Researcher: The target is a putative restriction endonuclease domain-containing protein from Kitasatospora.

Target sequence: MWSKWMNAPARGWTGEEIGDTEFPFSWELVDGLVTPVPLHDWWHDRVRDSLNAAVRPQAVEPVSVIGPTTLVFDPCNWVRPDMVVYDASGLDVRTTVTLPLRSVLLTVEVVVPATRSTDRFRKPAQYAGGGVPSYWRVERGDDDVPVVHEFRLDPEQGVHLPVAVHEGSLRTELPFPVEIDLKRLVRR

Starting minibinder sequence: MEFNLKFSNDDGLFTEEDLEELQREFQDFIREAKSGGMSEEDIRRIRRQYMITRDYVETVIRLQQ

The predicted pose of the binder on its target:
Amino acid sequence: MWSKWMNAPARGWTGEEIGDTEFPFSWELVDGLVTPVPLHDWWHDRVRDSLNAAVRPQAVEPVSVIGPTTLVFDPCNWVRPDMVVYDASGLDVRTTVTLPLRSVLLTVEVVVPATRSTDRFRKPAQYAGGGVPSYWRVERGDDDVPVVHEFRLDPEQGVHLPVAVHEGSLRTELPFPVEIDLKRLVRR
Amino acid sequence: MEFNLKFSNDDGLFTEEDLEELQREFQDFIREAKSGGMSEEDIRRIRRQYMITRDYVETVIRLQQ
């Protein structure tokens, strides 16, 4: 039955209409069009998981880390970042279905060739429009070591502006003091 | 073959070349979508997303000045 959702009506689908339908792939909702998330390779999945493992122990309650997970921007726009850092204050695992955007402190995308344009252009625009304070775009660098491009929201202009490019190691104070040896994220 | 289609600037700053690349990417996508039979409704959705994204990139370029 999932295949019926691939043919969008003129108004587009809402995530509520799709509900708990099981798809054979991860998906996003782009202006009401069900859009498969591209298959990821080993490097992408390794870096995503290693980055999560490196960041999570450094978070201080109530700040927490999860991903990949779905964020709902509006009924027709559901986005699935690779990693999210969020303020868990007032959230209850028994009742919270998706993280409210206001709780999100950072979204992270780990780039593969198929998603590079999206991660450079559409995703930061969406995250900025949702008020997300920080964004990391993680690129495959030399020797497969990830390079982290860090951005911060200018709330008056509604855009993410570059803060730093981290190579070899990442040290930043937002969303909290974080230090990561990037070379260790891809053990070879 | 060059696997990296990245243009000259990857320090997080947007350039006029990024706007040109975004436009070419959109035009190529629409051409392929039309030949593949994509509905007019779906083409309109993609065009709307392109317009929003283009406006965002133009804004960032101005602020980088």
């Amino acid at each position: 039955m999932w295949s019926k959702w691939m043919n969008a009506p003129a108004r587009g689908w809402t995530g509520e209409e799709i509900g708990d339908t099981e798809f054979p792939f991860s998906w996003e909702l782009v202006d009401g069009l069900v859009t498969p998330v591209p298959l990821h390779d080993w490097w992408h999945d390794r870096v995503r998981d290693s980055l999560n493992a490196a960041v999570r122990p450094q978070a201080v309650e109530p700040v927490s880390v999860i991903g990949p997970t779905t964020l709902v921007f509006d009924p027709c726009n559901w986005v699935r970042p690779d990693m999210v850092v969020y303020d868990a204050s007032g959230l209850d695992v028994r009742t919270t279905v998706t993280l409210p955007l206001r709780s999100v402190l950072l979204t992270v995308e780990v780039v593969v060739p198929a998603t590079r344009s999206t991660d450079r252009f559409r995703k930061p625009a969406q995250y900025a429009g949702g008020g997300v304070p920080s964004y990391w775009r993680v690129e495959r660098g030399d020797d497969d070591v990830p390079v982290v491009h860090e951005f911060r929201l200018d709330p008056e202009q509604g855009v993410h502006l570059p803060v730093a490019v981290h190579e070899g190691s990442l040290r930043t104070e937002l969303p909290f003091p974080v230090e990561i040896d990037l070379k260790r994220l891809v053990r070879r | 073959m060059e696997f990296n289609l990245k243009f000259s600037n990857d320090d997080g700053l947007f350039t006029e070349e990024d706007l040109e690349e975004l436009q070419r990417e959109f035009q190529d996508f629409i051409r392929e979508a039309k030949s593949g039979g994509m509905s007019e409704e779906d083409i309109r959705r993609i065009r709307r997303q392109y317009m929003i994204t283009r406006d965002y990139v133009e804004t960032v370029i101005r602020l980088q000045q």

Modeller: All structures and outcomes here are computed rather than measured, so real binding may differ.

Researcher: What happens with lysine 6 to arginine, in a loop of the binder?

Modeller: It is predicted to be neutral. Both side chains are positively charged, and neither keeps a lasting contact with the target. The starting design remains the incumbent.

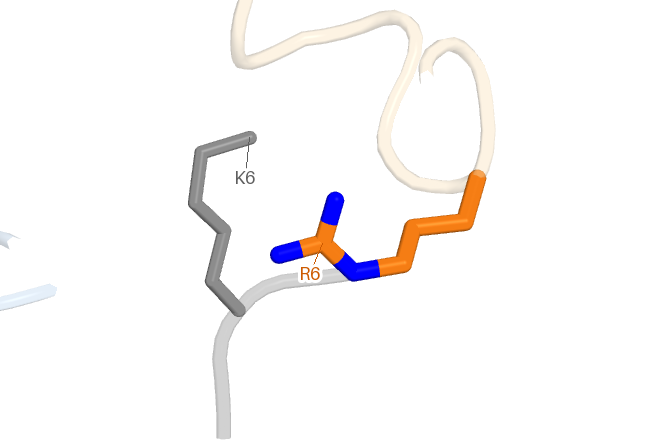
Lysine 6 to arginine, with the old side chain gray and the new one orange; target residues are blue in close-ups, but none is near enough here. The close-ups each come from a single predicted structure, whose polar contacts are dashed; some don't hold up in repeat predictions, and the text doesn't count them.

Researcher: And aspartate 18 to glutamate in the first helix, with arginine 48 to glutamate in the second?

Modeller: That variant comes out far behind in the prediction and is dropped. In the incumbent, Asp18 forms a salt bridge with target Arg120 and lies against target Phe121, while Arg48 pairs with target Asp31. The variant has no reliable placement on the target. A glutamate facing Asp31 could be repelled, but the two replacements cannot be judged separately here.

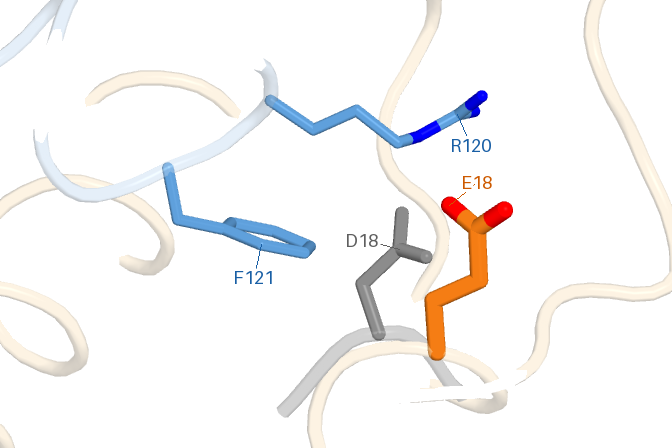
Aspartate 18 to glutamate, with target Arg120 and Phe121.

Researcher: What about aspartate 42 to threonine, in the second helix?

Modeller: It outperforms the incumbent in silico and takes its place. Asp42 only grazes target Ala8 and Leu33. Thr42 hydrogen bonds to target Asn7 and the backbone of Ala8, and rests against Leu33. Binder Ser39 also gains hydrogen bonds to Asn7, and binder Arg45 a salt bridge to target Asp31. Threonine probably suits this mixed surface by offering a hydroxyl to the polar groups and a methyl to the leucine.

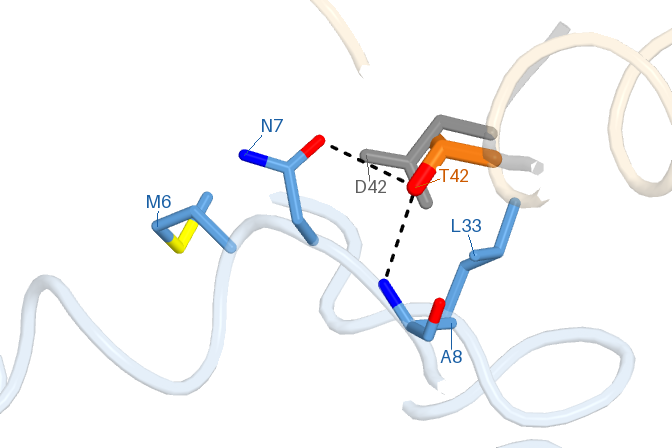
Aspartate 42 to threonine, with target Met6, Asn7, Ala8 and Leu33.

Researcher: How does phenylalanine 14 to valine fare, together with glutamate 25 to glutamine?

Modeller: The pair is predicted to be deleterious, so neither is kept. From its loop, binder Phe14 reaches target Arg120 and Phe121, whereas the smaller valine reaches only Phe121. In the first helix, Glu25 hydrogen bonds to target Ser117, which Gln25 scarcely meets. Either loss might contribute.

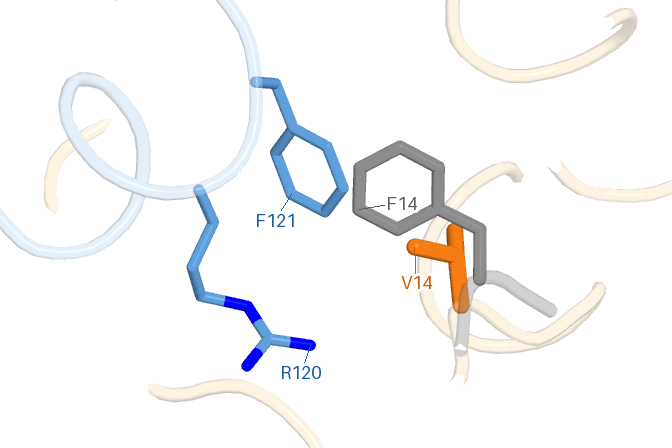
Phenylalanine 14 to valine, with target Arg120 and Phe121.

Researcher: And tyrosine 56 to histidine, in the second helix?

Modeller: This comes out ahead in the prediction and becomes the incumbent. Tyr56 sits against target Pro124, Ala125, Ala128 and Val159, and hydrogen bonds to the backbone of target His160. His56 keeps all this except Ala128, and also nestles against His160. Binder Val60 now reaches target Leu161 and Pro162, although a few contacts elsewhere lapse. The smaller ring may let the helix settle closer to this target strand.

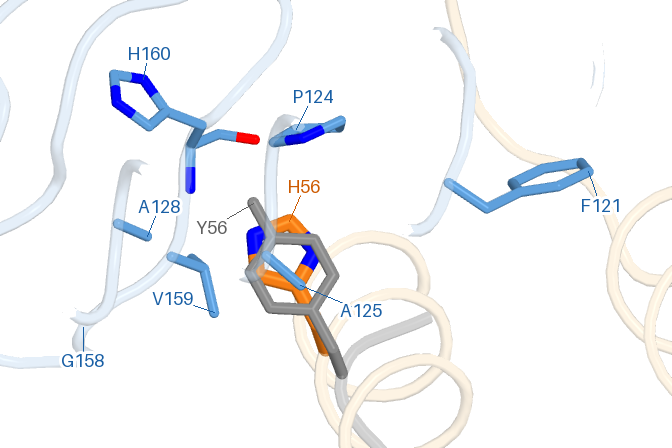
Tyrosine 56 to histidine, with target residues including Pro124, Ala125, Ala128, Val159 and His160.

Researcher: What does threonine 53 to isoleucine do, a turn earlier?

Modeller: It underperforms by a wide margin in silico and is discarded. Thr53 lies against target Phe121 and Arg122. With isoleucine the binder docks differently, and Ile53 meets target Val159 instead. The original site may lack room for the larger side chain, or may favor the hydroxyl.

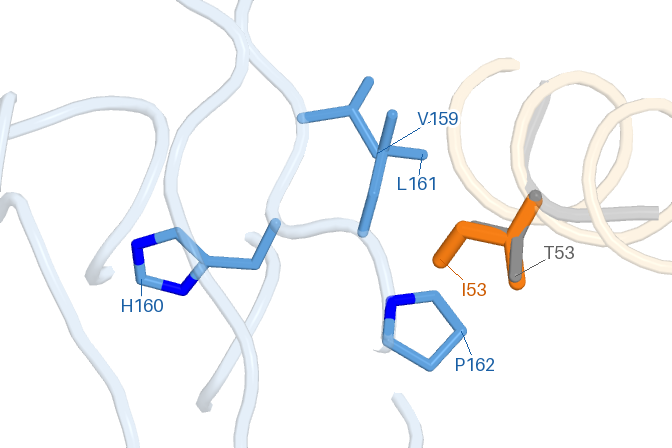
Threonine 53 to isoleucine, with the old binder overlaid on the new pose beside target Val159, His160, Leu161 and Pro162.

Researcher: What about glutamate 2 to lysine, near the binder's amino terminus?

Modeller: The predicted effect is neutral, and the incumbent stays. Neither residue holds on to the target, which probably explains why reversing the charge matters so little.

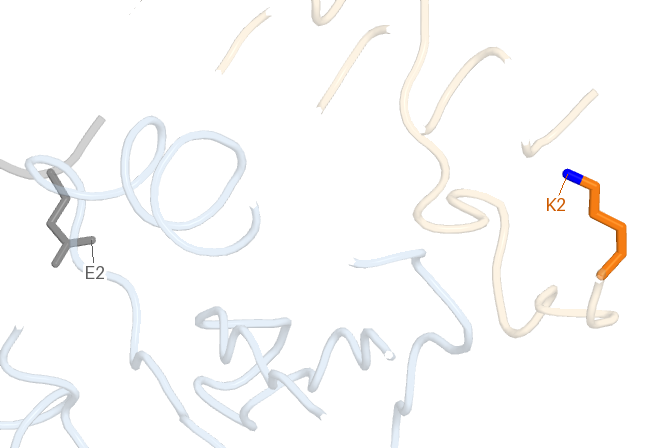
Glutamate 2 to lysine, with no target residue close enough to draw.

Researcher: And aspartate 18 to glutamate on its own?

Modeller: It is predicted to be strongly deleterious and is not kept. Glu18 retains both the salt bridge to target Arg120 and the contact with target Phe121, so its own contacts do not explain the drop. Binder Glu21 does lose its salt bridge to Arg120, and the extra methylene may disturb the local geometry. This replacement could account for the earlier pair's result, leaving the effect of reversing the charge at binder position 48 unknown.

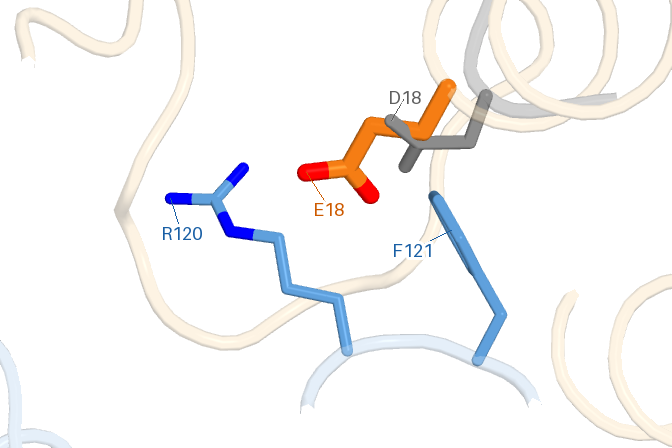
Aspartate 18 to glutamate as a single replacement, with target Arg120 and Phe121.

Researcher: How about methionine 38 to leucine, in the loop before the second helix?

Modeller: It comes out level in the prediction. Met38 has no persistent partner, whereas Leu38 leans on target Met6 and Asn7. Binder Ser39 and Thr42 also regain hydrogen bonds to target Asn7 and Ala8. The added contacts bring no clear advantage, and the incumbent is unchanged.

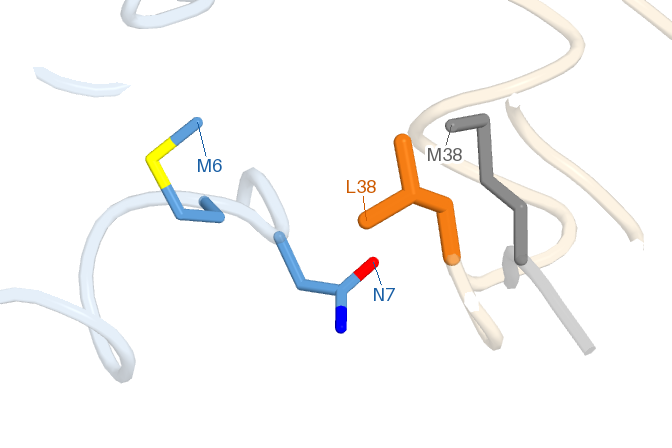
Methionine 38 to leucine, with target Met6 and Asn7.

Researcher: What if aspartate 11 to proline accompanies methionine 38 to leucine?

Modeller: That variant matches the incumbent in silico and is set aside. In its loop, binder Asp11 just brushes target Val165, while Pro11 rests on target Val163. Neighboring binder Leu13 loses its contact with target Pro162, and Leu38 only skims target Met6 and Asn7 this time. The loop seems to exchange one nonpolar contact for another.

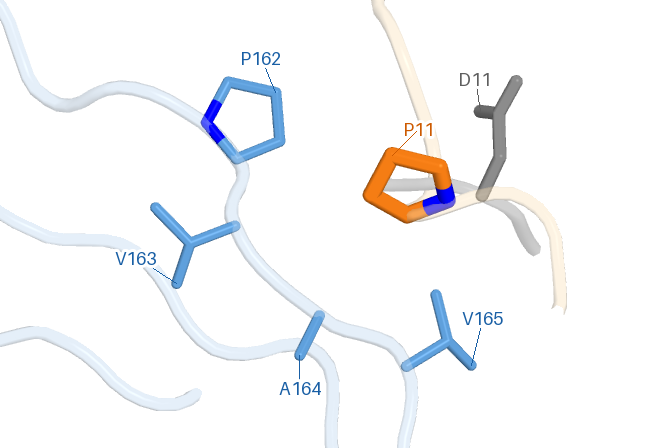
Aspartate 11 to proline, with the old binder overlaid on the new pose beside target Pro162, Val163, Ala164 and Val165.

Researcher: And arginine 45 to lysine, in the second helix?

Modeller: The prediction is neutral, so arginine stays. Arg45 forms a salt bridge with target Asp31, hydrogen bonds to the target backbone at Ala10, Arg11 and Asp31, and lies along Arg11 and Leu33. Lys45 keeps the salt bridge and the backbone bonds to Ala10 and Asp31, while leaning on target Ala8 and Ala10. A long, positive side chain appears sufficient here.

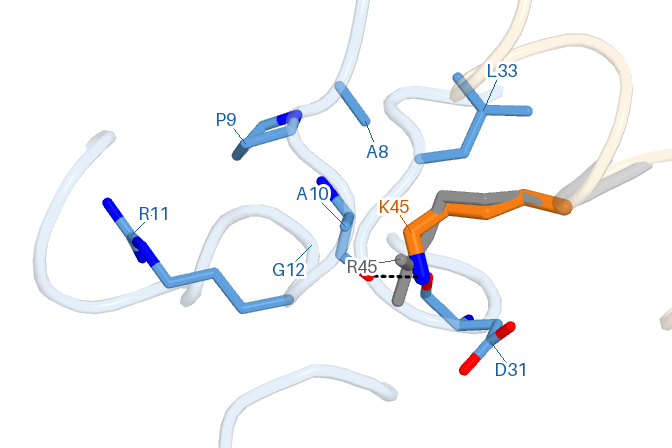
Arginine 45 to lysine, with target residues including Ala8, Ala10, Arg11, Asp31 and Leu33.

Researcher: What does isoleucine 46 to valine do, next door?

Modeller: It neither outperforms nor underperforms in silico, and is not adopted. Ile46 presses on target Leu33, which the shorter valine hardly reaches. That contact seems to contribute little.

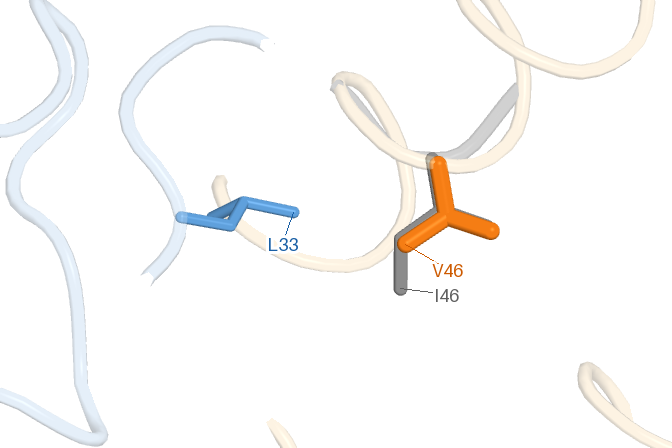
Isoleucine 46 to valine, with target Leu33.

Researcher: What about phenylalanine 29 to glutamine in the first helix, along with methionine 38 to leucine?

Modeller: The combination is predicted to be beneficial, and both replacements enter the incumbent. Leu38 again meets target Met6 and Asn7, and binder Ser39 engages Asn7 more fully. Binder Glu21 gains contact with target Phe121 but loses its salt bridge to target Arg120. Leu38 alone is neutral, which points to Gln29 or to the pairing. Neither Phe29 nor Gln29 has a steady target partner, so the contacts leave the gain unexplained.

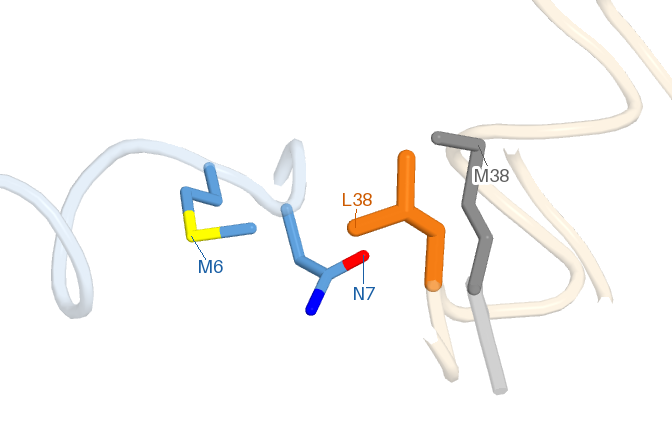
Methionine 38 to leucine in the paired variant, with target Met6 and Asn7.

Researcher: How does valine 60 to phenylalanine fare, late in the second helix?

Modeller: It comes out behind in the prediction, and valine is retained. Val60 fits against target Val159, Leu161 and Pro162. Phe60 adds target Phe151 and His160, but binder His56 no longer lies against His160. The bulky ring may crowd the site despite touching more of it.

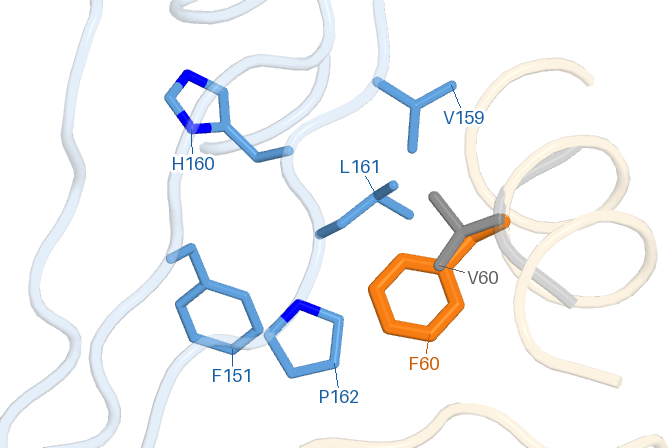
Valine 60 to phenylalanine, with target Phe151, Val159, His160, Leu161 and Pro162.

Researcher: And glutamate 21 to glutamine, in the first helix?

Modeller: That is predicted to be neutral, leaving the incumbent in place. Glu21 forms a salt bridge with target Arg116 and lies against target Phe121. The uncharged glutamine keeps only the Phe121 contact, which suggests that this salt bridge is dispensable.

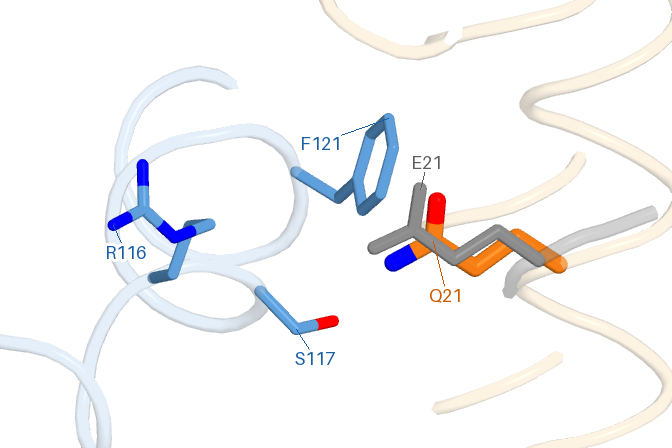
Glutamate 21 to glutamine, with target Arg116, Ser117 and Phe121.

Researcher: What about glutamate 25 to arginine, a turn further along?

Modeller: It ties with the incumbent in silico and is not carried forward. Glu25 hydrogen bonds to target Ser117, while Arg25 simply rests against it. Tolerance of that loss hints that Val14 is the costlier half of the earlier pairing with Gln25, though no variant isolates it.

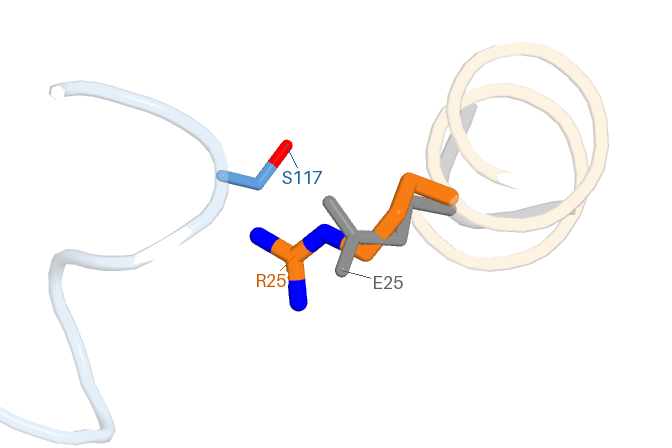
Glutamate 25 to arginine, with target Ser117.

Researcher: And glycine 12 to serine, in the loop before the first helix?

Modeller: The variant comes out even in the prediction, so glycine stays. Gly12 makes only glancing contact with target His149, Pro162 and Val165. Ser12 hydrogen bonds to His149 and touches target Phe151, and the backbone of binder Leu13 gains a hydrogen bond to target Arg120. However, binder His56, Val57 and Val60 lose contact with target His160, Phe121 and Pro162, respectively. The gains and losses may cancel.

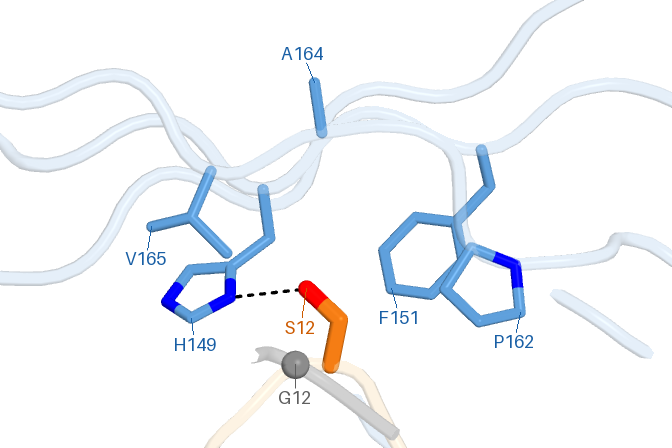
Glycine 12 to serine, with target His149, Phe151, Pro162, Ala164 and Val165.

Researcher: What does asparagine 9 to glutamine do, in the same loop?

Modeller: It is predicted to be neutral and is not kept. Both side chains are polar amides, and neither stays in touch with the target.

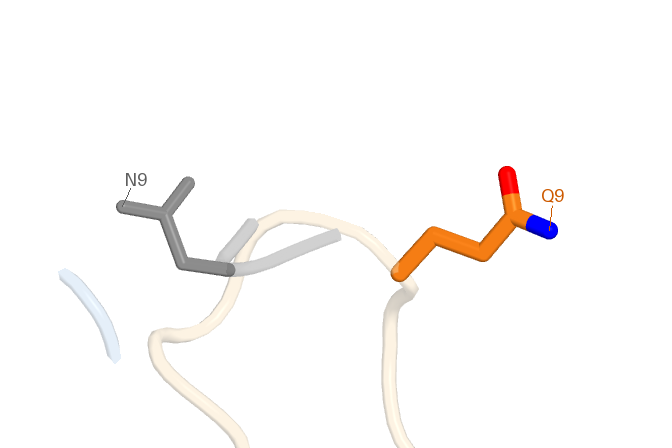
Asparagine 9 to glutamine, with no target residue close enough to draw.

Researcher: Which design is best overall?

Modeller: The incumbent carrying aspartate 42 to threonine, tyrosine 56 to histidine, phenylalanine 29 to glutamine and methionine 38 to leucine. It comes out far ahead of the starting design in the prediction, with a confidently modelled interface.

Final sequence: MEFNLKFSNDDGLFTEEDLEELQREFQDQIREAKSGGLSEETIRRIRRQYMITRDHVETVIRLQQ

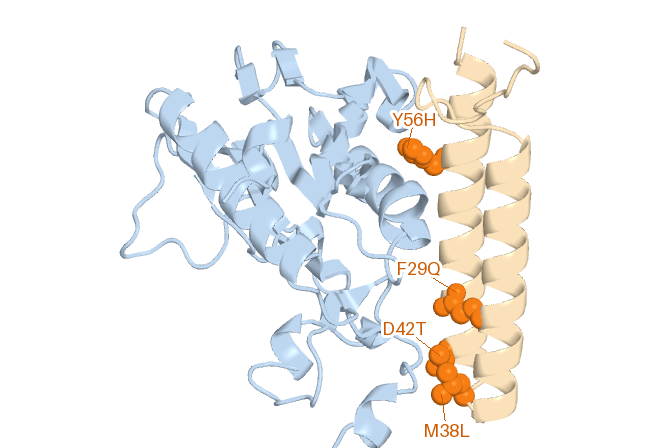
The final complex, with the target pale blue, the binder pale orange and the side chains that differ from the start as orange spheres.

Researcher: What does this target want from a binder?

Modeller: The predictions favor a close fit around target Phe121, which binder Phe14, Asp18, Glu21, Leu22, Thr53 and Val57 surround. They favor the short aspartate at 18, paired with target Arg120, and the small threonine at 53. Along target Val159 to Pro162, they favor a compact, hydrogen-bonding ring at binder position 56 and a small hydrophobic side chain at 60.

At the target's Asn7 loop and Leu33, they favor threonine at binder position 42, supported by Ser39. Either arginine or lysine at 45 serves target Asp31, which also pairs with binder Arg48. Gln29 and Leu38 are favored together, while binder positions 21 and 25 tolerate a change of charge.

The predictions argue against glutamate at 18, isoleucine at 53, phenylalanine at 60, and valine at 14 combined with glutamine at 25. At the tightly fitted positions, they favor the right side-chain size over extra contacts.